Scientist: The target is the transcriptional antiterminator Rof, from Pseudomonadota: MNDAAYQPISCVSHERLEFAVLKRQWLNINVKQGEHAGRHRLLPLDVYAREGVEWLEAQTDAGEKLTFRLDWLSF
The starting minibinder is: QPKISKEELDIVREIADVFFEFLRAARNGENVDSAKSKLRFLVSQLRDTPNGDARRLRRKIVKFLDGGYNRERSREIFAILRKIIKEAQ

Structure prediction before any mutation:
């Protein structure tokens, strides 16, 4: 695992999330660490930056809205 | 603040599709001329829009197509697309 500092994800991955938000596409995302580590089926709702860190707001298949650091995601 | 029209929103949604197609084609080394021509046509239909975000979208896409790929420019375009589409919901 990388250090605690945020590492920008690849352009390809970022663009995929952006497009999924626009198209309301469900994605199978592995969360590599944190409270919600594991595999999820997520509906991306927003991608944003705050204080130098990039975040995904997404809805779970149970309807819960969660926020994830982008560099913790693989998909 | 003038609201985006239904016709203009349909154009913006198509811009999003073609823009993503353009980015994927460019990254894969595929011919992008068709996607570029489509984008130029679509943004030209927004020339007279009173909506400020749609005007900004047109300008950013024209600049992107003239200046080539740039991570920050791509992010700016997606941000404008998200804003327009989210506010129209």

Colleague: All structures and outcomes here are computed, not measured by experiment.

Scientist: On binder helix 4, F78 rests against target E15, E18 and L22. Binder R82 forms salt bridges with target E18 and D46, touches V21 and L22, and hydrogen-bonds to V47's backbone. Would F78S with R82M compromise the predicted hold?

Colleague: Yes, it likely would, and no reliable bound arrangement emerges. Losing the ring, the positive charge or both could be responsible. The starting design remains the template.

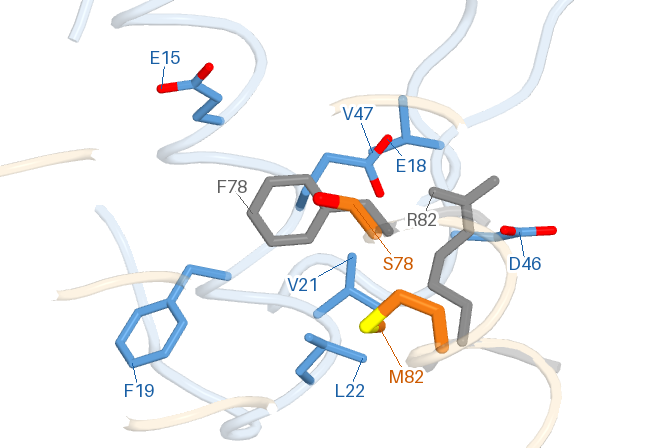
F78S and R82M overlaid on the earlier pose near target E18, L22 and D46, with old side chains gray, new ones orange and target residues blue. The close-ups each come from a single predicted structure, whose polar contacts are dashed; the text goes by what most predictions agree on, which may be fewer bonds.

Scientist: Binder loop residue Y69 hydrogen-bonds to target E15, while R71, on helix 4, touches target C11 and hydrogen-bonds to I9's backbone. With Y69L, R71E and F78M, would binding suffer?

Colleague: Yes, it is predicted to, and the binder's placement is uncertain. Leucine cannot hydrogen-bond to E15, glutamate reverses a charge and methionine replaces a ring, but their effects are inseparable here.

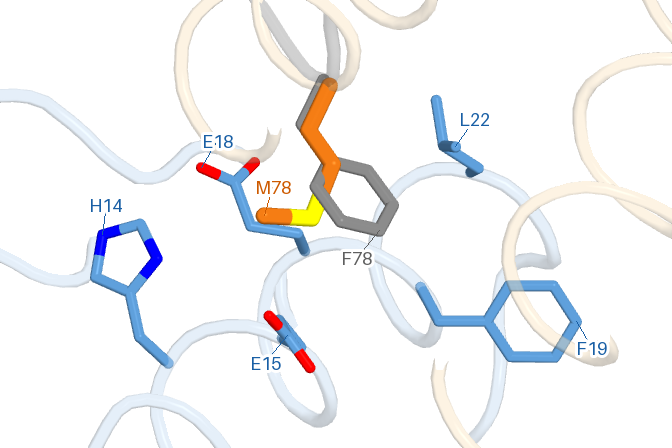
F78M overlaid on the earlier pose near target E15, E18 and L22.

Scientist: Binder R75, a turn beyond R71, lies against target H14 and pairs with E54. Does R71L with R75G reduce the hold?

Colleague: Yes, the predicted hold is reduced, with no dependable contacts to read. Glycine offers H14 no side chain and may loosen the helix, though either substitution could contribute.

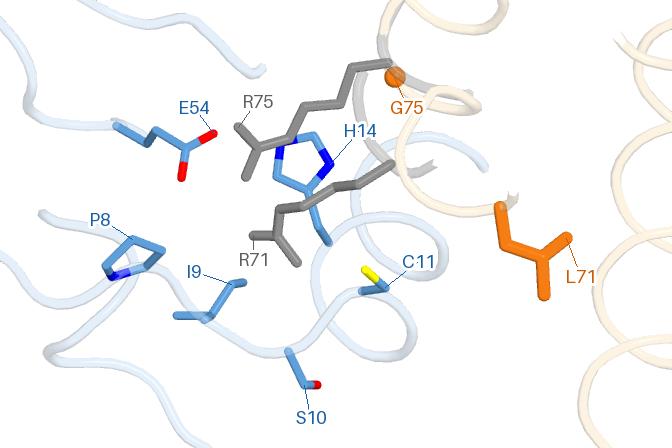
R71L and R75G overlaid on the earlier pose near target C11, H14 and E54.

Scientist: Binder L23, on helix 1, touches target E15. Is a design with L23Y and R71Q expected to bind less well than the template?

Colleague: Yes, less well in the prediction, which settles on no clear complex. Tyrosine may crowd E15, but its effect is mixed with glutamine's.

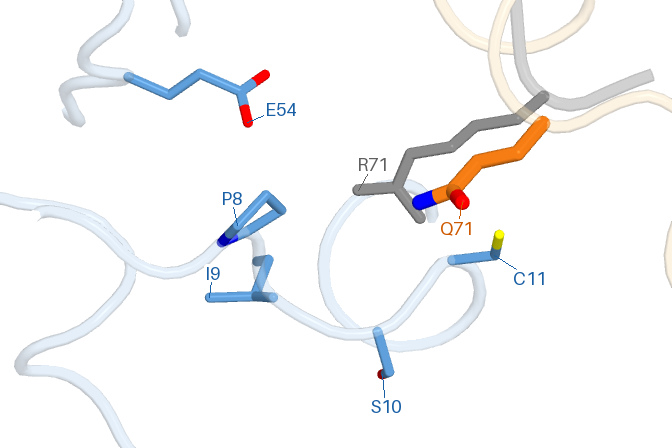
R71Q near target I9 and C11.

Scientist: Is the predicted interaction likely to be reinforced by R71M alone, at that position beside target I9 and C11?

Colleague: No, it likely stays about the same, so the template is unchanged. Methionine touches target C11 and H14 but gives up the bond to I9, and binder R82 loses its bond to target V47. Nonpolar contact may compensate, which suggests arginine is dispensable at 71.

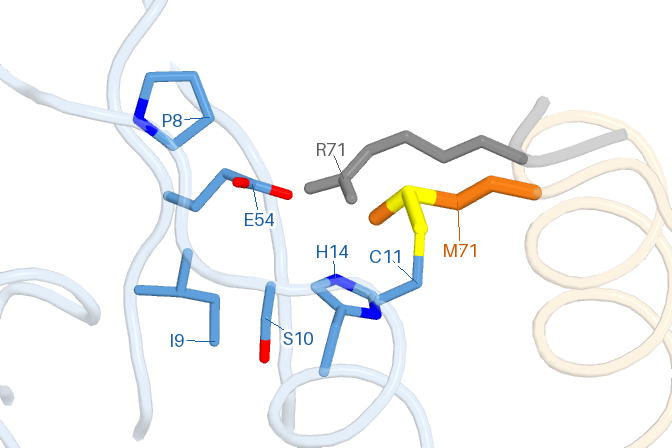
R71M near target I9, C11 and H14.

Scientist: Binder R27, on helix 1, touches target V12 and forms a salt bridge with E15. Is R27Y with R75Y worth synthesizing, going by its predicted binding?

Colleague: No, it is predicted to bind worse, and its position on the target is unresolved. Bulky neutral rings replace the charged partners of target E15 and E54, so either fit or charge could matter.

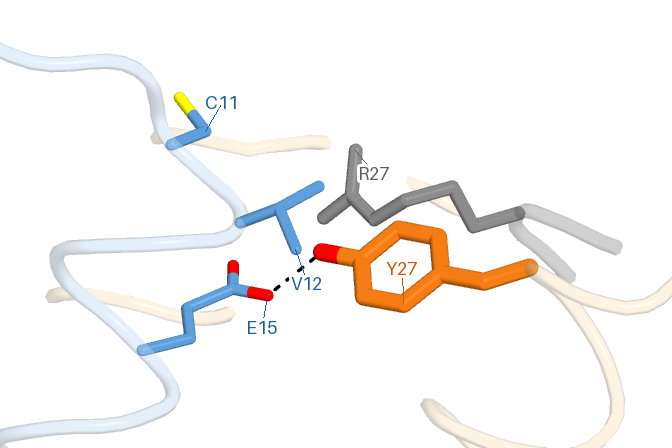
R27Y near target V12 and E15.

Scientist: Would F78Y, on the ring facing target E15, E18 and L22, compromise the modelled hold?

Colleague: Yes, it likely would, and no trustworthy arrangement appears. Only a hydroxyl is added, so I infer that this site has little room for it or cannot satisfy a buried polar group.

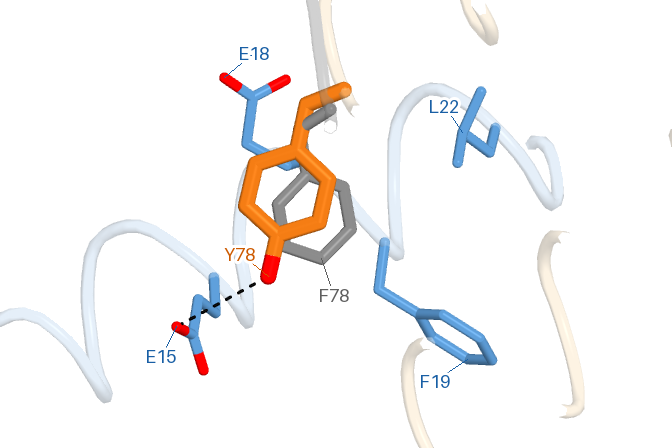
F78Y near target E15, E18, F19 and L22.

Scientist: Binder D17, on helix 1, forms a salt bridge with target K23. If D17Q were combined with L23V, next to target E15, would binding suffer?

Colleague: Yes, it is expected to, with the docking left uncertain. Glutamine removes the charge pairing, while valine is shorter than leucine and less suited to a helix. Neither is isolated.

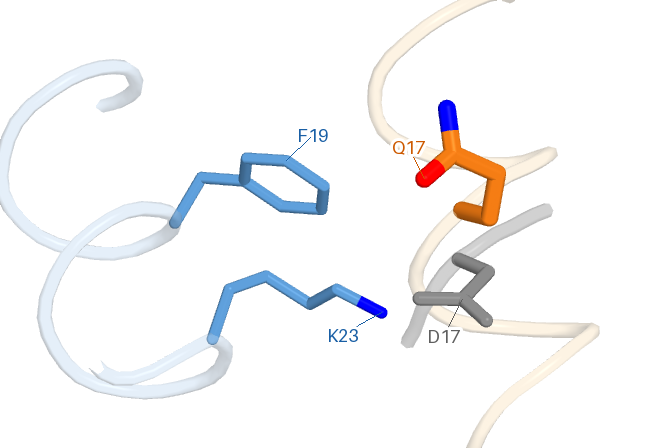
D17Q near target F19 and K23.

Scientist: Binder L81, on helix 4, touches target L22. Does L81F reduce the hold when combined with R75Q, opposite target H14 and E54?

Colleague: No, the predicted hold becomes firmer, and this design becomes the template. Q75 still meets H14 but loses the salt bridge, and F81 still meets L22. The larger ring may cover that leucine better, though neither substitution can take sole credit.

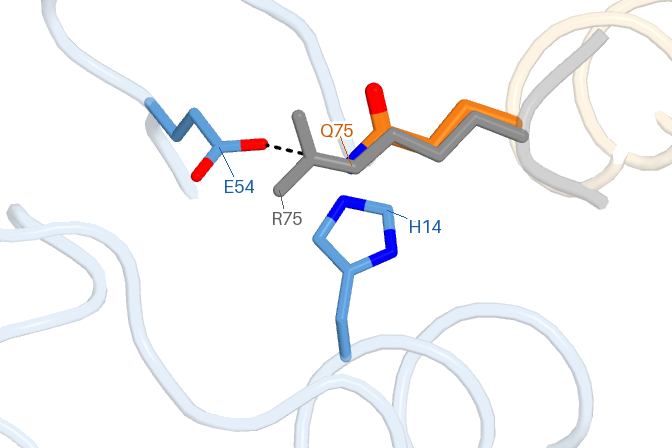
R75Q near target H14 and E54.

Scientist: Is the design with F81Y, at that same contact with target L22, expected to bind less well than the new template?

Colleague: Yes, far less well by prediction, and no convincing complex forms. As at binder position 78, an added hydroxyl seems to be unwelcome near this nonpolar patch. F81 stays.

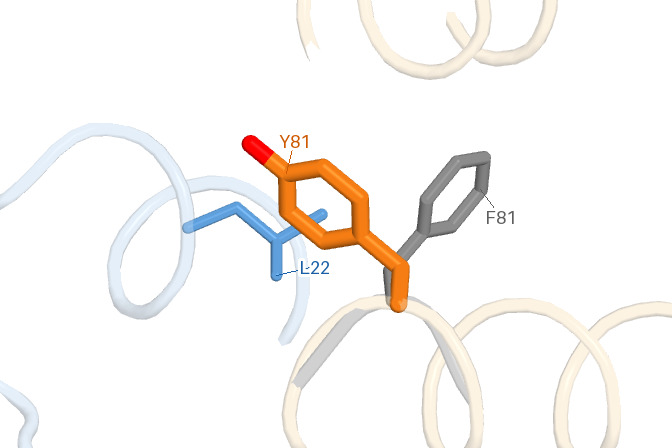
F81Y overlaid on the earlier pose beside target L22.

Scientist: Binder R82 still reaches target E18, D46, V21, L22 and the V47 backbone. Is R82K likely to reinforce the interaction?

Colleague: Yes, the predicted gain is large, and K82 joins the template. Lysine keeps all those contacts, while binder I85 loses touch with target L22. The contacts don't explain the gain; perhaps the smaller charged tip fits more easily between the acids.

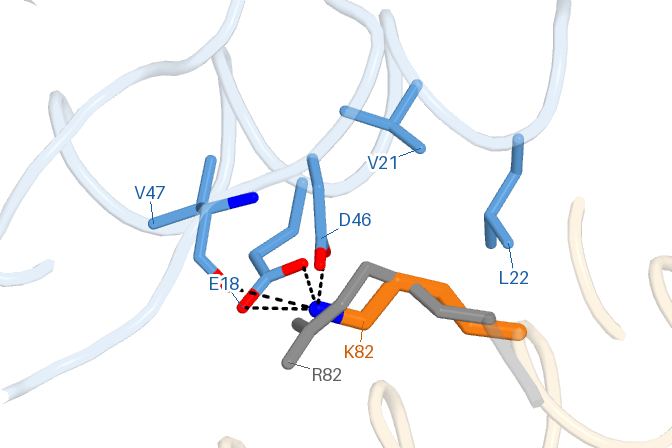
R82K near target E18, V21, L22, D46 and V47.

Scientist: Binder F20, on helix 1, lies against target E15, R16 and F19, with binder L23 also at E15. Is F20L with L23F worth synthesizing?

Colleague: No, it is predicted to bind far worse. L20 reaches only target F19, which binder F23 and the binder's own F19 now touch too; F23 also meets E15. Binder R71 and S74 lose their hydrogen bonds to target I9 and E15, and binder K82 leaves L22. Relocating the ring may shift how helix 4 sits.

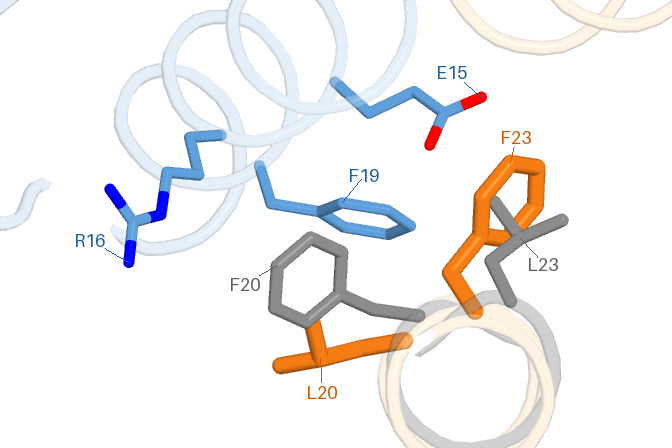
F20L and L23F near target E15, R16 and F19.

Scientist: Would F20Y, over the same target residues E15, R16 and F19, compromise the hold?

Colleague: Unlikely; the hold is predicted to tighten, and Y20 enters the template. Its contacts match phenylalanine's, so they don't reveal why. This partly charged surface may accommodate a hydroxyl better than the patch around target L22 does.

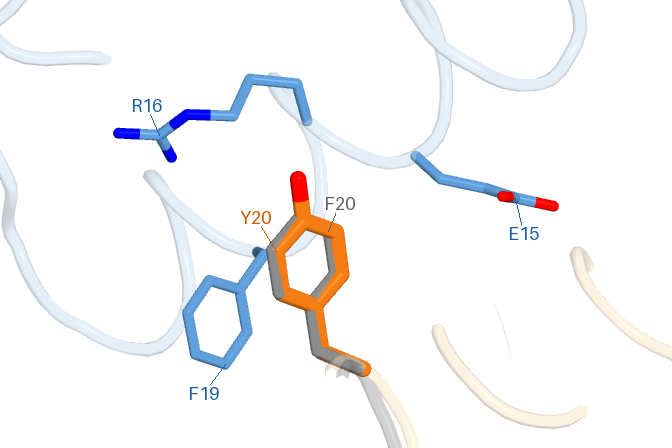
F20Y near target E15, R16 and F19.

Scientist: If Y20L alone replaced that ring, would binding suffer?

Colleague: Yes, severely in the prediction. Leucine keeps target F19 but loses E15 and R16, and binder S74 again loses its bond to E15. A broad aromatic ring seems necessary to span this surface, so Y20 stays.

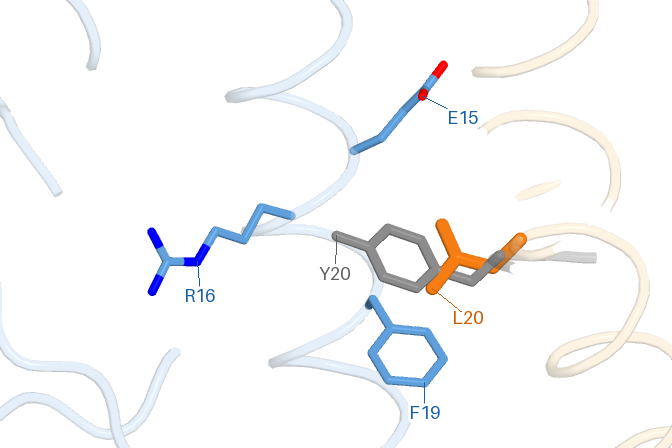
Y20L near target E15, R16 and F19.

Scientist: Binder R27 contacts target V12 and E15, R71 contacts I9 and C11, and Q75 contacts H14. Do R27H, R71P and Q75R together reduce the hold?

Colleague: No, the modelled hold is firmer, and all three enter the template. H27 keeps V12 and trades the E15 salt bridge for a hydrogen bond. P71 keeps C11 without bonding to I9. R75 touches and hydrogen-bonds to H14 and restores the E54 salt bridge. Proline may steady the start of helix 4, and the restored charge may help, but individual contributions are unknown.

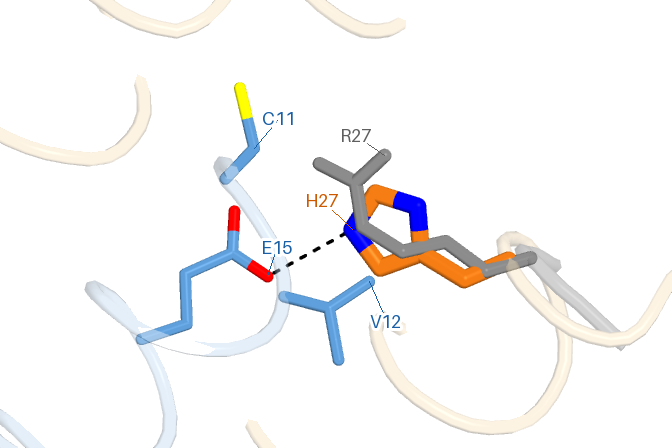
R27H near target C11, V12 and E15.

Scientist: Binder L23 still sits against target E15. Is the design with L23F alone expected to bind less well than the template?

Colleague: Yes, it is predicted to bind far less well. F23 touches target E15 and F19, and the binder's F19 meets target F19 as well. But binder Y20 loses E15 and R16, and binder S74 loses its bond to E15. The extra bulk probably displaces useful neighbors, so L23 stays.

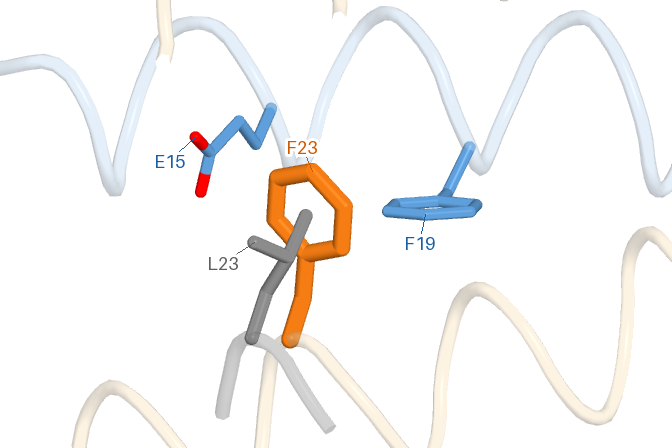
L23F near target E15 and F19.

Scientist: Which design is best overall?

Colleague: The one carrying F20Y, R27H, R71P, L81F and R82K, with position 75 back to arginine. Its interface is confidently modelled, and its predicted binding is far better than the starting design's.

Its sequence is: QPKISKEELDIVREIADVFYEFLRAAHNGENVDSAKSKLRFLVSQLRDTPNGDARRLRRKIVKFLDGGYNPERSREIFAIFKKIIKEAQ

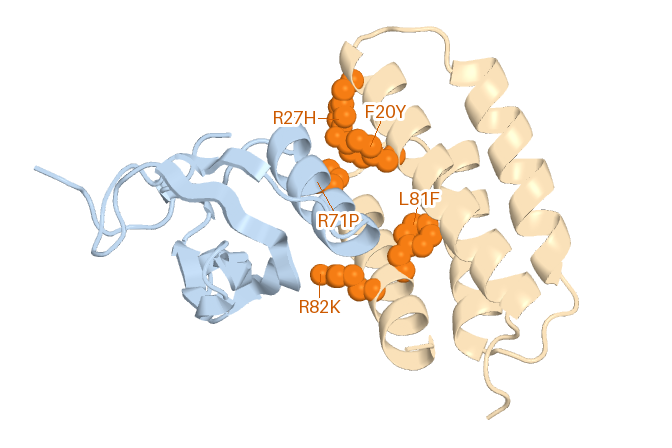
The final complex, with the target pale blue, the binder pale orange and side chains that differ from the start as orange spheres.

Scientist: What does this target want from a binder?

Colleague: The predictions favor surrounding target E15 with hydrogen-bonding partners, here binder H27, Y69 and S74. Beside them, binder position 20 does best with an aromatic ring, preferably tyrosine, across target E15, R16 and F19, and position 23 with leucine. Around target L22, they favor phenylalanine at binder positions 78 and 81.

Charges complete the modelled interface: binder K82, preferred over arginine, meets target E18 and D46, while binder R75 meets target E54 and binder D17 meets target K23. Those last two are never varied alone, so their importance is less certain. Binder position 71 can meet target C11 with an uncharged side chain.

The predictions argue against tyrosine at binder positions 78 and 81, leucine at 20, and a bulky ring at 23.